# Side chains at the interface of a minibinder and limonene-1,2-epoxide hydrolase

The target, limonene-1,2-epoxide hydrolase from Actinomycetota: MTDQASQLTTDVDNIRAVETFLYALQDEDFDTADGLLADNAEWHNVGYPTIRGRQRIIGLMRRGQGRLGFEVKVHRIAADGSSVLTERTDALVFGPVRLQFWVCGTFEVHAGRITLWRDYFDTLDFLKATVRGLVATVFPSLRPTM

The starting binder, 64 residues long: MKVYTVEDLKAELRRLEAESAAGGTDDTDFKIFVLHIGLKAAAALPEEEANRFANIFYHYFLDD

Modelled complex:
């Protein structure tokens, strides 16, 4: 009974940590994002090189400020203990290019800090997003929105 | 006005990886990070479209 109530409270806290982190990145609030990463955090984009360590992750994000925009819309989010699963639409924005695509991502949260962020996105969907993003630089009405 | 291609992205990635191995900066690491993404995106495009993507990419991330 007490353990079940604690687990439900932990699930809610872990969901809020992940949401706060993602929207902090969208807002380029890297101080908030830094506070939500564990020192040994890992950032996995499946099919791409892994980024390891809080300082490395935040350093890359800070260097992206004003150069690589990030937008996110969370469609579904659920926690089971330390594991948080998300279904999202993400957009990467640089200059006239907007790449908008579906993402499923998993997080591990321990002691209120993210230890793992692993994103999966479909190769065909990313290809379509890239083509649309490039074409929309010439035909702006094709630019996707959230 | 300089026009960049996918081969220019690949060359820049090799140069930056060597720089990183010799003690690069956070900016070096950021450029390597975005180049891995950009090259995978470009690899999924036909050659002409890939080079158009590479040109936009280079101007916004690498040519500063």
């Amino acid at each position: 009974m007490t353990d079940q109530a604690s687990q439900l409270t932990t699930d809610v806290d872990n969901i809020r940590a992940v949401e706060t982190f993602l929207y902090a990145l969208q807002d380029e609030d890297f101080d908030t994002a830094d506070g939500l990463l564990a020192d040994n955090a890992e950032w996995h984009n499946v099919g791409y090189p892994t980024i390891r360590g809080r300082q490395r992750i935040i350093g890359l994000m800070r260097r992206g400020q004003g150069r690589l925009g990030f937008e996110v819309k969370v469609h579904r989010i659920a926690a089971d203990g330390s594991s948080v699963l998300t279904e999202r639409t993400d957009a990467l924005v640089f200059g006239p290019v907007r790449l908008q695509f579906w993402v499923c991502g998993t997080f591990e949260v321990h002691a209120g800090r993210i230890t793992l962020w692993r994103d999966y996105f479909d190769t065909l969907d990313f290809l379509k997003a890239t083509v649309r993003g490039l074409v929309a630089t010439v035909f702006p009405s094709l630019r996707p929105t959230m | 006005m300089k026009v960049y291609t996918v081969e220019d992205l690949k060359a820049e990635l090799r140069r930056l990886e060597a720089e990183s191995a010799a003690g690069g900066t956070d900016d070096t690491d950021f450029k390597i990070f975005v180049l891995h993404i950009g090259l995978k995106a470009a690899a999924a495009l036909p050659e002409e479209e890939a080079n158009r993507f590479a040109n936009i990419f280079y101007h916004y991330f690498l040519d500063d």

The target site combines hydrophobic residues, including W43, L60, L68, F94 and L134, with the positively charged R56, R63 and R67. The binder faces it mainly with helices 2 and 3.

All structures and binding outcomes here are computed, not measured. Each mutant is built on the running best, initially the starting binder, and its edits carry forward only where stated.

## Helix 2 and the aromatic end of helix 3

Binder D29 forms a salt bridge with target R56, and binder F33 rests on target W43, I51 and L60. True or false: D29E with F33N weakens predicted binding.

Result: True, by a wide margin. No reliable pose emerges. Polar asparagine probably suits the hydrophobic patch poorly, though the longer acid may share the blame.

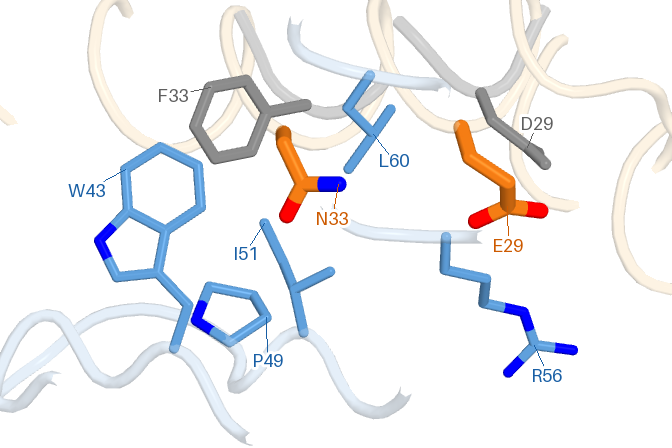
D29E and F33N near target W43, I51, R56 and L60, with old side chains gray, new ones orange and target residues blue. Only one of the repeated predictions is pictured each time, with dashes for its possible hydrogen bonds; the text counts only contacts that most of the models share.

Binder I37 touches target Y48. Does the I37Y mutant gain or lose predicted affinity?

Result: Neither, to speak of. The tyrosine still touches target Y48 and hydrogen-bonds to target N45, but binder A41 loses target F126, so the changes may cancel.

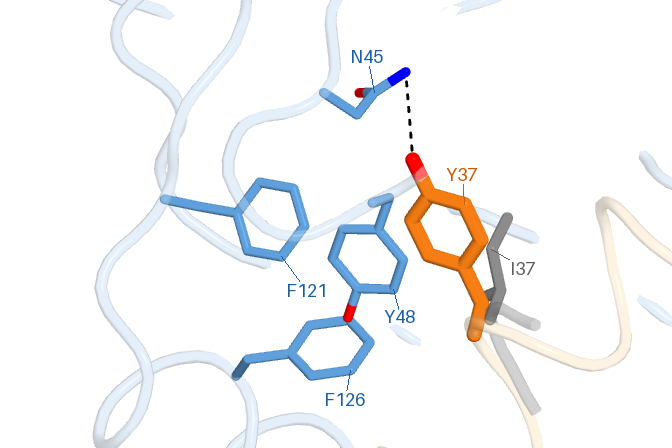
I37Y near target N45, Y48 and F126.

Binder Y60 lies against target F94, G95 and P96. Binder F61 touches target L68 and F94, and its backbone hydrogen-bonds to target R67. Which way does predicted binding move with Y60F and F61Y?

Result: Sharply downward, with no convincing pose. In effect a hydroxyl moves between rings; it may be needed on the first, unwelcome on the second, or both.

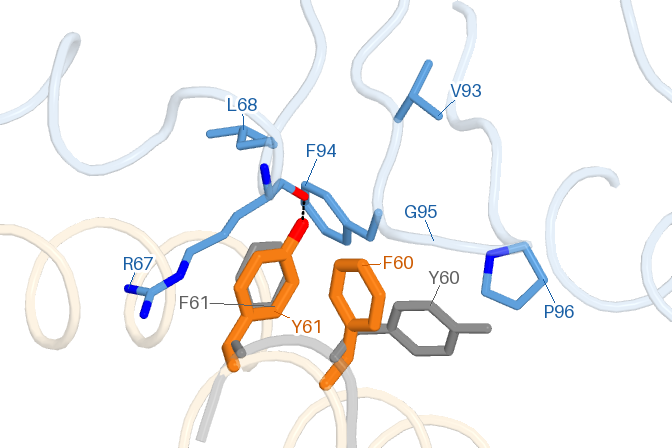
Y60F and F61Y near target R67, L68, F94 and P96.

Binder D27 lies against target R63 and forms salt bridges with target R63 and R67. True or false: the D27I mutant is expected to bind less well than the running best.

Result: True. Its placement becomes uncertain, plausibly because isoleucine offers the arginines no opposite charge.

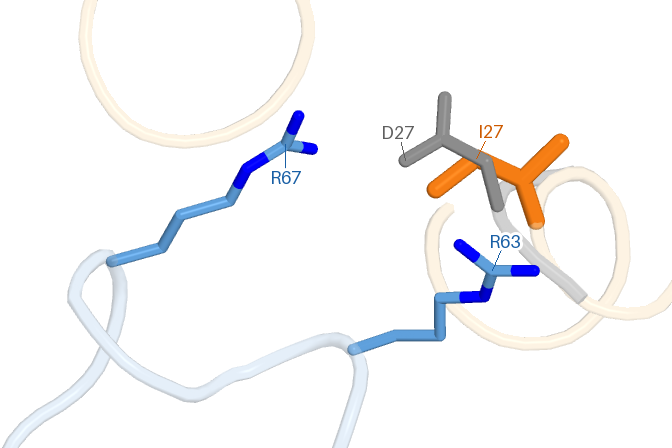
D27I near target R63 and R67.

## The connecting loop and the hydrophobic patches

Binder L45, in the loop after helix 2, contacts target V131. Does L45Q raise or lower predicted affinity?

Result: It lowers it, leaving no dependable pose. Glutamine's polar amide is probably a poor partner for this nonpolar surface.

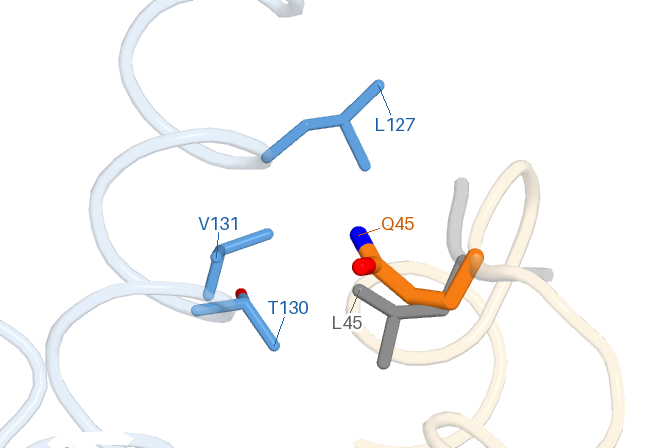
L45Q near target L127, T130 and V131.

Binder F33 sits on target W43, I51 and L60, while binder D64 only grazes target R67. Where does modelled binding go with F33M and D64V?

Result: Far downward, and the complex is poorly defined. Flexible methionine may be no substitute for a flat ring, although losing the terminal acidic side chain could also matter.

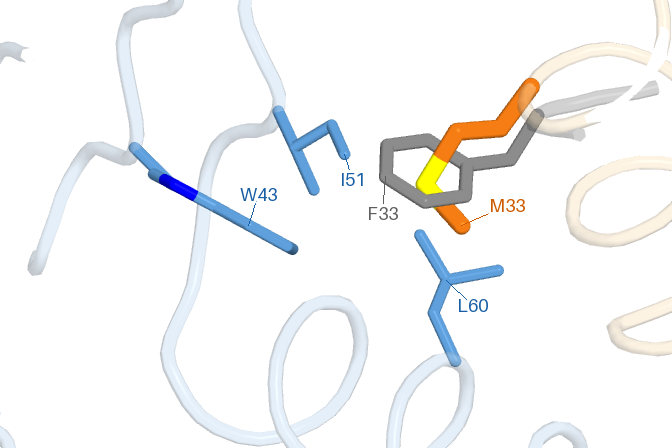
F33M near target W43, I51 and L60.

On helix 3, binder I56 touches target P96 and V97, and binder F57 touches target F94. True or false: I56W with F57I weakens predicted binding.

Result: False; it is predicted to bind far better, and both edits enter the running best. The tryptophan spans target F94 and P96, while the isoleucine just brushes target F94. Elsewhere contacts shift: binder F30 gains target L68, for example, and binder I37 loses target Y48. A broad ring beside a smaller neighbor may fit better, but neither edit can be credited alone.

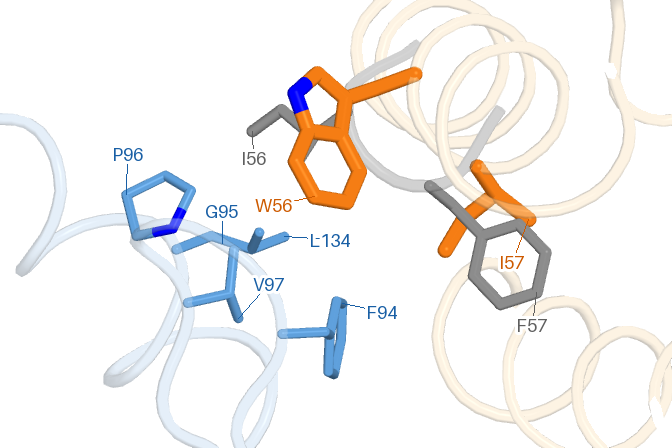
I56W and F57I near target F94, P96 and V97.

## The start of helix 2 and the middle of helix 3

Binder F30 nestles among target L60, R63, G64 and L68, and binder F53 touches target F94 and L134. Does the mutant with F30H and F53R gain or lose predicted affinity?

Result: It loses heavily and cannot be placed reliably. Both edits put polar groups against largely nonpolar surfaces, so either could be responsible.

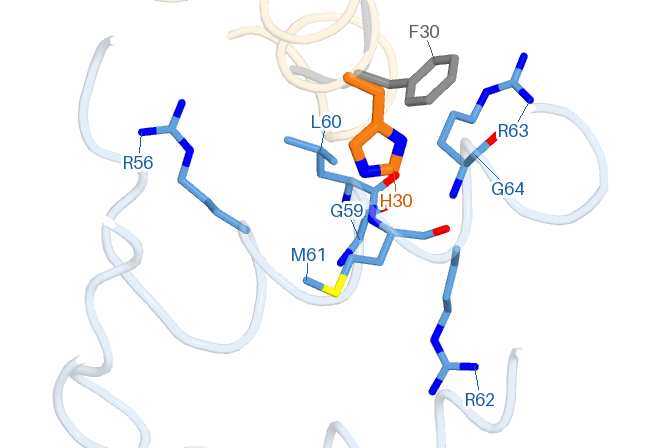
F30H, overlaid on the earlier design's pose, near target L60, R63 and G64.

Binder D26 touches target G59, a turn from binder F30 and its patch around target L60. Which way does computed binding move with D26E and F30I?

Result: Steeply downward, with no trustworthy pose. Branched isoleucine may not fill the ring's space, though the glutamate's effect cannot be separated.

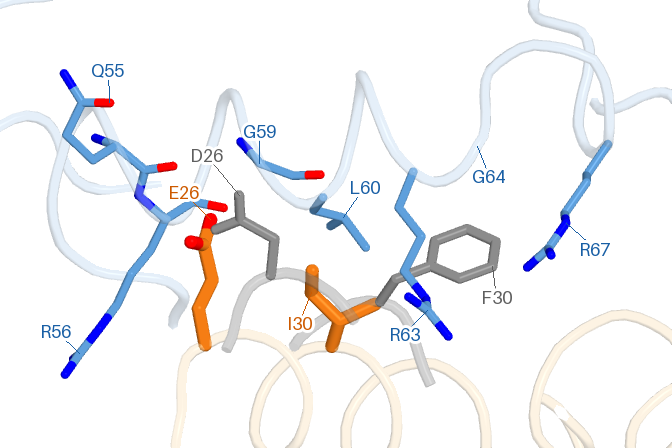
D26E and F30I near target G59, L60, R63 and G64.

Binder F53 contacts target F94 and L134. True or false: with F53Y, predicted binding falls below that of the running best.

Result: True. The tyrosine keeps target L134 but loses target F94, and binder I37 parts from target L92. The added hydroxyl probably displaces the ring in these nonpolar surroundings.

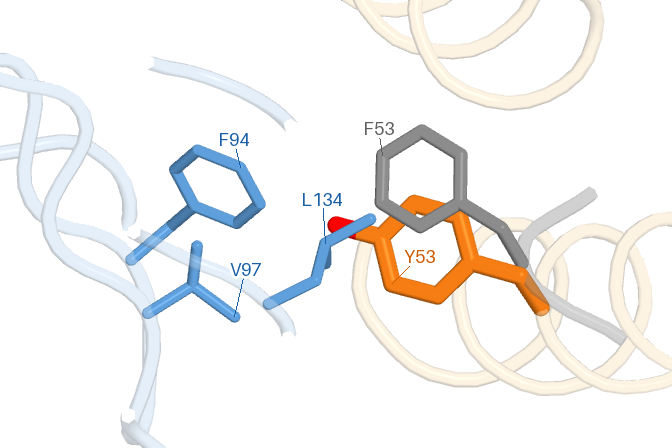
F53Y near target F94, V97 and L134.

## Helix 1 and the length of helix 2

Binder S20, in helix 1, skims target R56, and binder V34 skims target L68. Is predicted affinity gained or lost with S20P and V34A?

Result: Neither; it stays about level. Neither new residue holds a steady target contact, though binder K40 now leans on target G47. The old side chains probably contribute little.

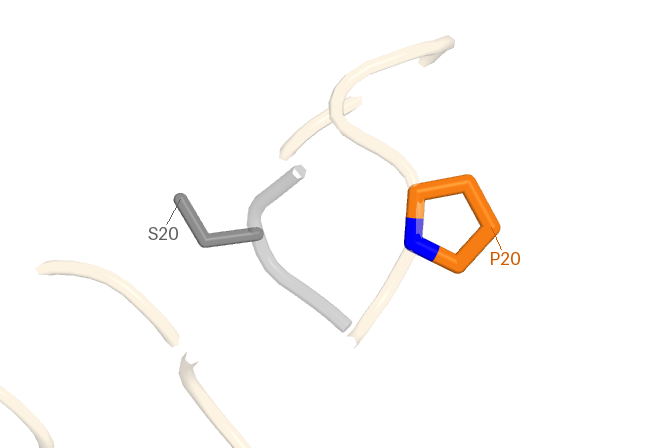
S20P, with the old binder overlaid on the new pose and no target residue near enough to draw.

Binder D29 pairs with target R56 and touches target L60, beside binder F30 in its hydrophobic patch. Which direction does predicted binding take with D29N and F30N?

Result: Far downward, without a clear pose. The mutant gives up both a charge and a ring, and either loss could explain the fall.

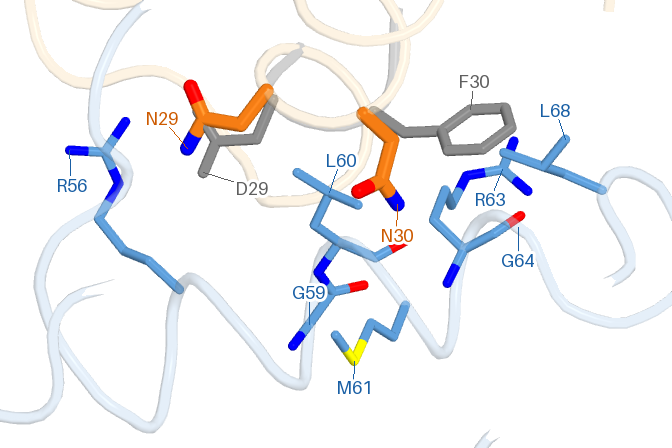
D29N and F30N, overlaid on the earlier design's pose, near target R56, L60 and L68.

Binder D26 rests against target G59 at the start of helix 2. True or false: D26P weakens modelled binding.

Result: False; modelled binding improves, and D26P joins the running best. Proline keeps the contact, and binder S20 gains a hydrogen bond to target R56. However, binder D27 stops packing against target R63, and binder F61 loses its backbone bond to target R67. The contacts alone do not explain the gain; proline may steady the helix's first turn.

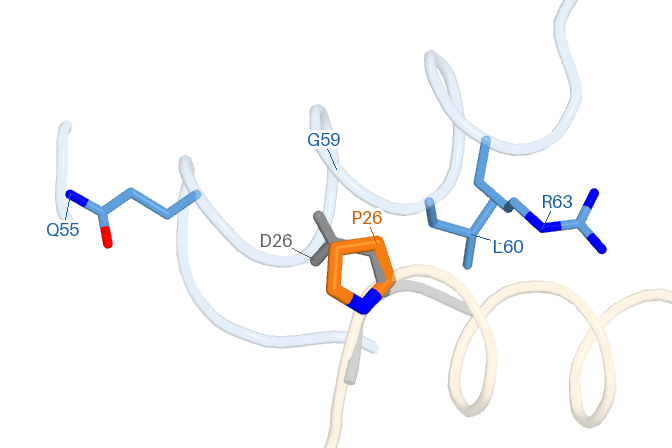
D26P near target G59, L60 and R63.

Binder V34 scarcely reaches target L68, and binder H36 lies on target Y48 and P49. Do V34M and H36M raise or lower predicted affinity?

Result: They lower it greatly. The methionines pack against those same partners, but binder I37, F53 and F61 lose target L92, F94 and L68, respectively. The longer side chains may push the surrounding interface out of register.

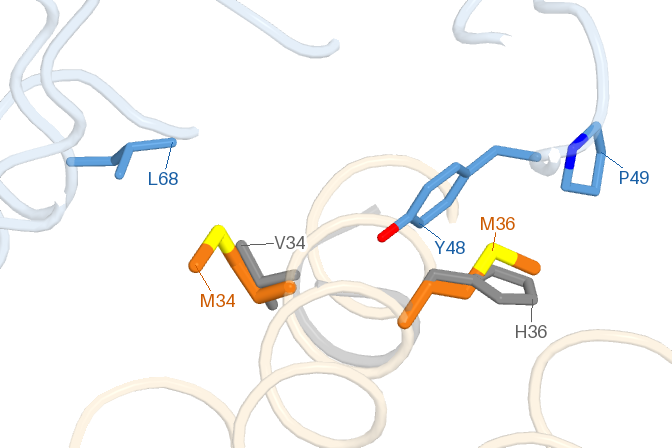
V34M and H36M near target Y48, P49 and L68.

Binder D29 bridges to target R56, while binder F30 covers target L60, R63, G64 and L68. Where does predicted binding go with D29T and F30L?

Result: Sharply downward, and the pose is unresolved. Threonine cannot form a salt bridge, and leucine may lack the necessary shape despite being hydrophobic.

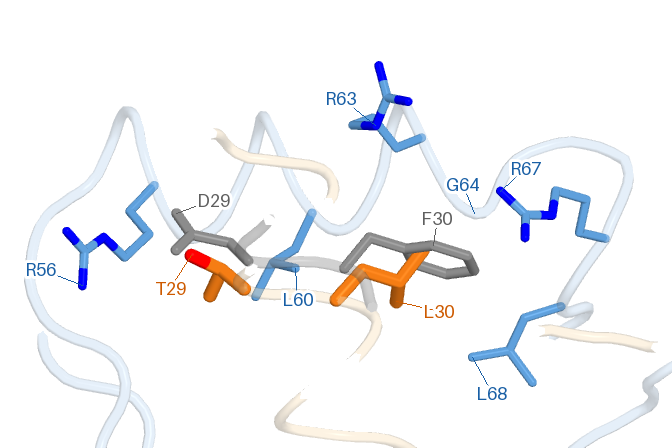
D29T and F30L near target R56, L60, R63 and L68.

## Around target R56, Y48 and R67

Binder G24, in a loop, has no consistent target contact. Binder K40 touches target Y48 and hydrogen-bonds to the backbone of target G47. True or false: G24P with K40S reduces predicted affinity.

Result: False; predicted affinity rises, and both edits join the running best. The proline rests on target R56, which loses its hydrogen bond to binder S20. The serine touches and hydrogen-bonds to target Y48. A stiffer loop, the new contacts or both may help.

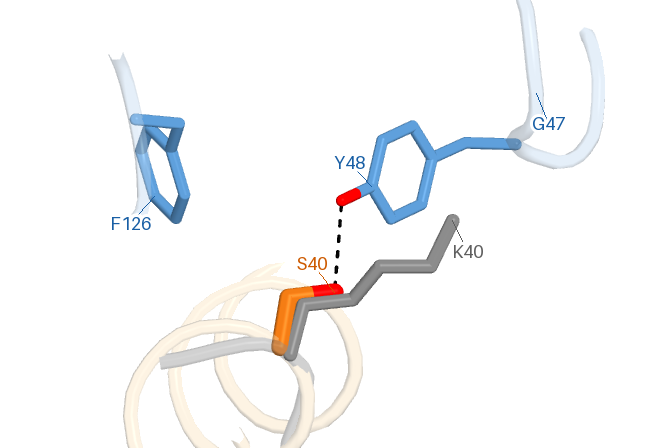
K40S near target G47, Y48 and F126.

Binder F61 lies against target R67, L68 and F94. Does the F61H mutant gain or lose predicted affinity?

Result: It loses. Histidine keeps target R67 and F94 but misses target L68, and binder Y60 loses a hydrogen bond to the backbone of target R67. The smaller, more polar ring probably fills this spot less well.

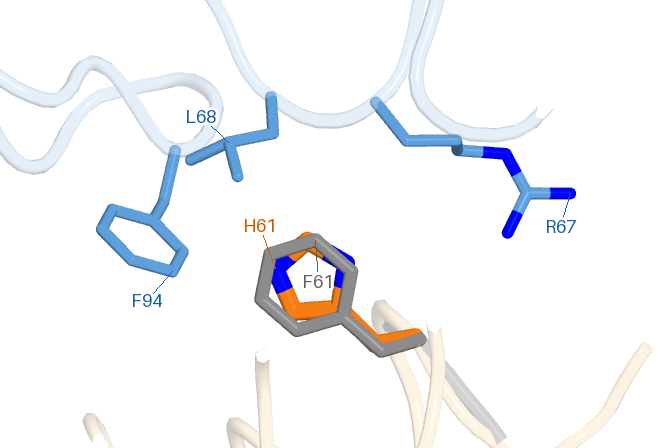
F61H near target R67, L68 and F94.

## The whole interface

The overall best design: MKVYTVEDLKAELRRLEAESAAGPTPDTDFKIFVLHIGLSAAAALPEEEANRFANWIYHYFLDD

It carries G24P, D26P, K40S, I56W and F57I, has a confidently modelled interface, and is predicted to bind far better than the starting binder.

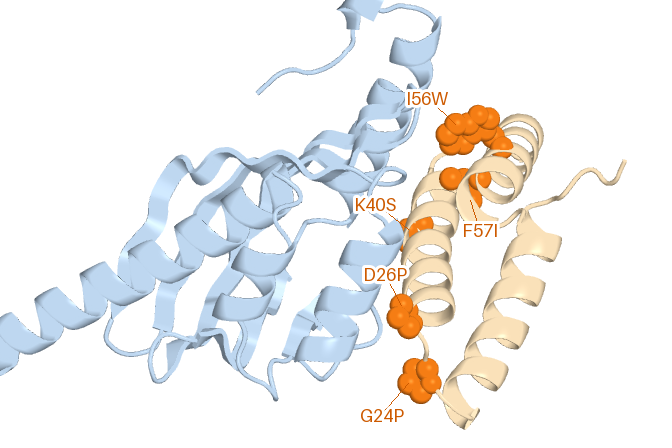
The whole complex, with the target pale blue, the binder pale orange and side chains that differ from the start as orange spheres.

The predictions favor an aromatic binder face: F30 and F33 over target L60 and L68, and binder F53, W56, Y60 and F61 around target F94. Single edits support phenylalanine at binder positions 53 and 61. Evidence for the other rings comes from paired edits, with W56 arriving alongside I57.

Around that face, they favor acids at binder positions 27 and 29, opposite target R63 and R56, though only position 27 is tested alone. They also favor a nonpolar side chain at binder position 45, proline at 26, and proline at 24 together with serine at 40. Binder positions 20, 34 and 37 tolerate some change.

The predictions argue against adding polar groups to the hydrophobic contacts, removing the acids that pair with arginines, trading the helix 2 phenylalanines for nonaromatic side chains, or placing methionine at both binder positions 34 and 36.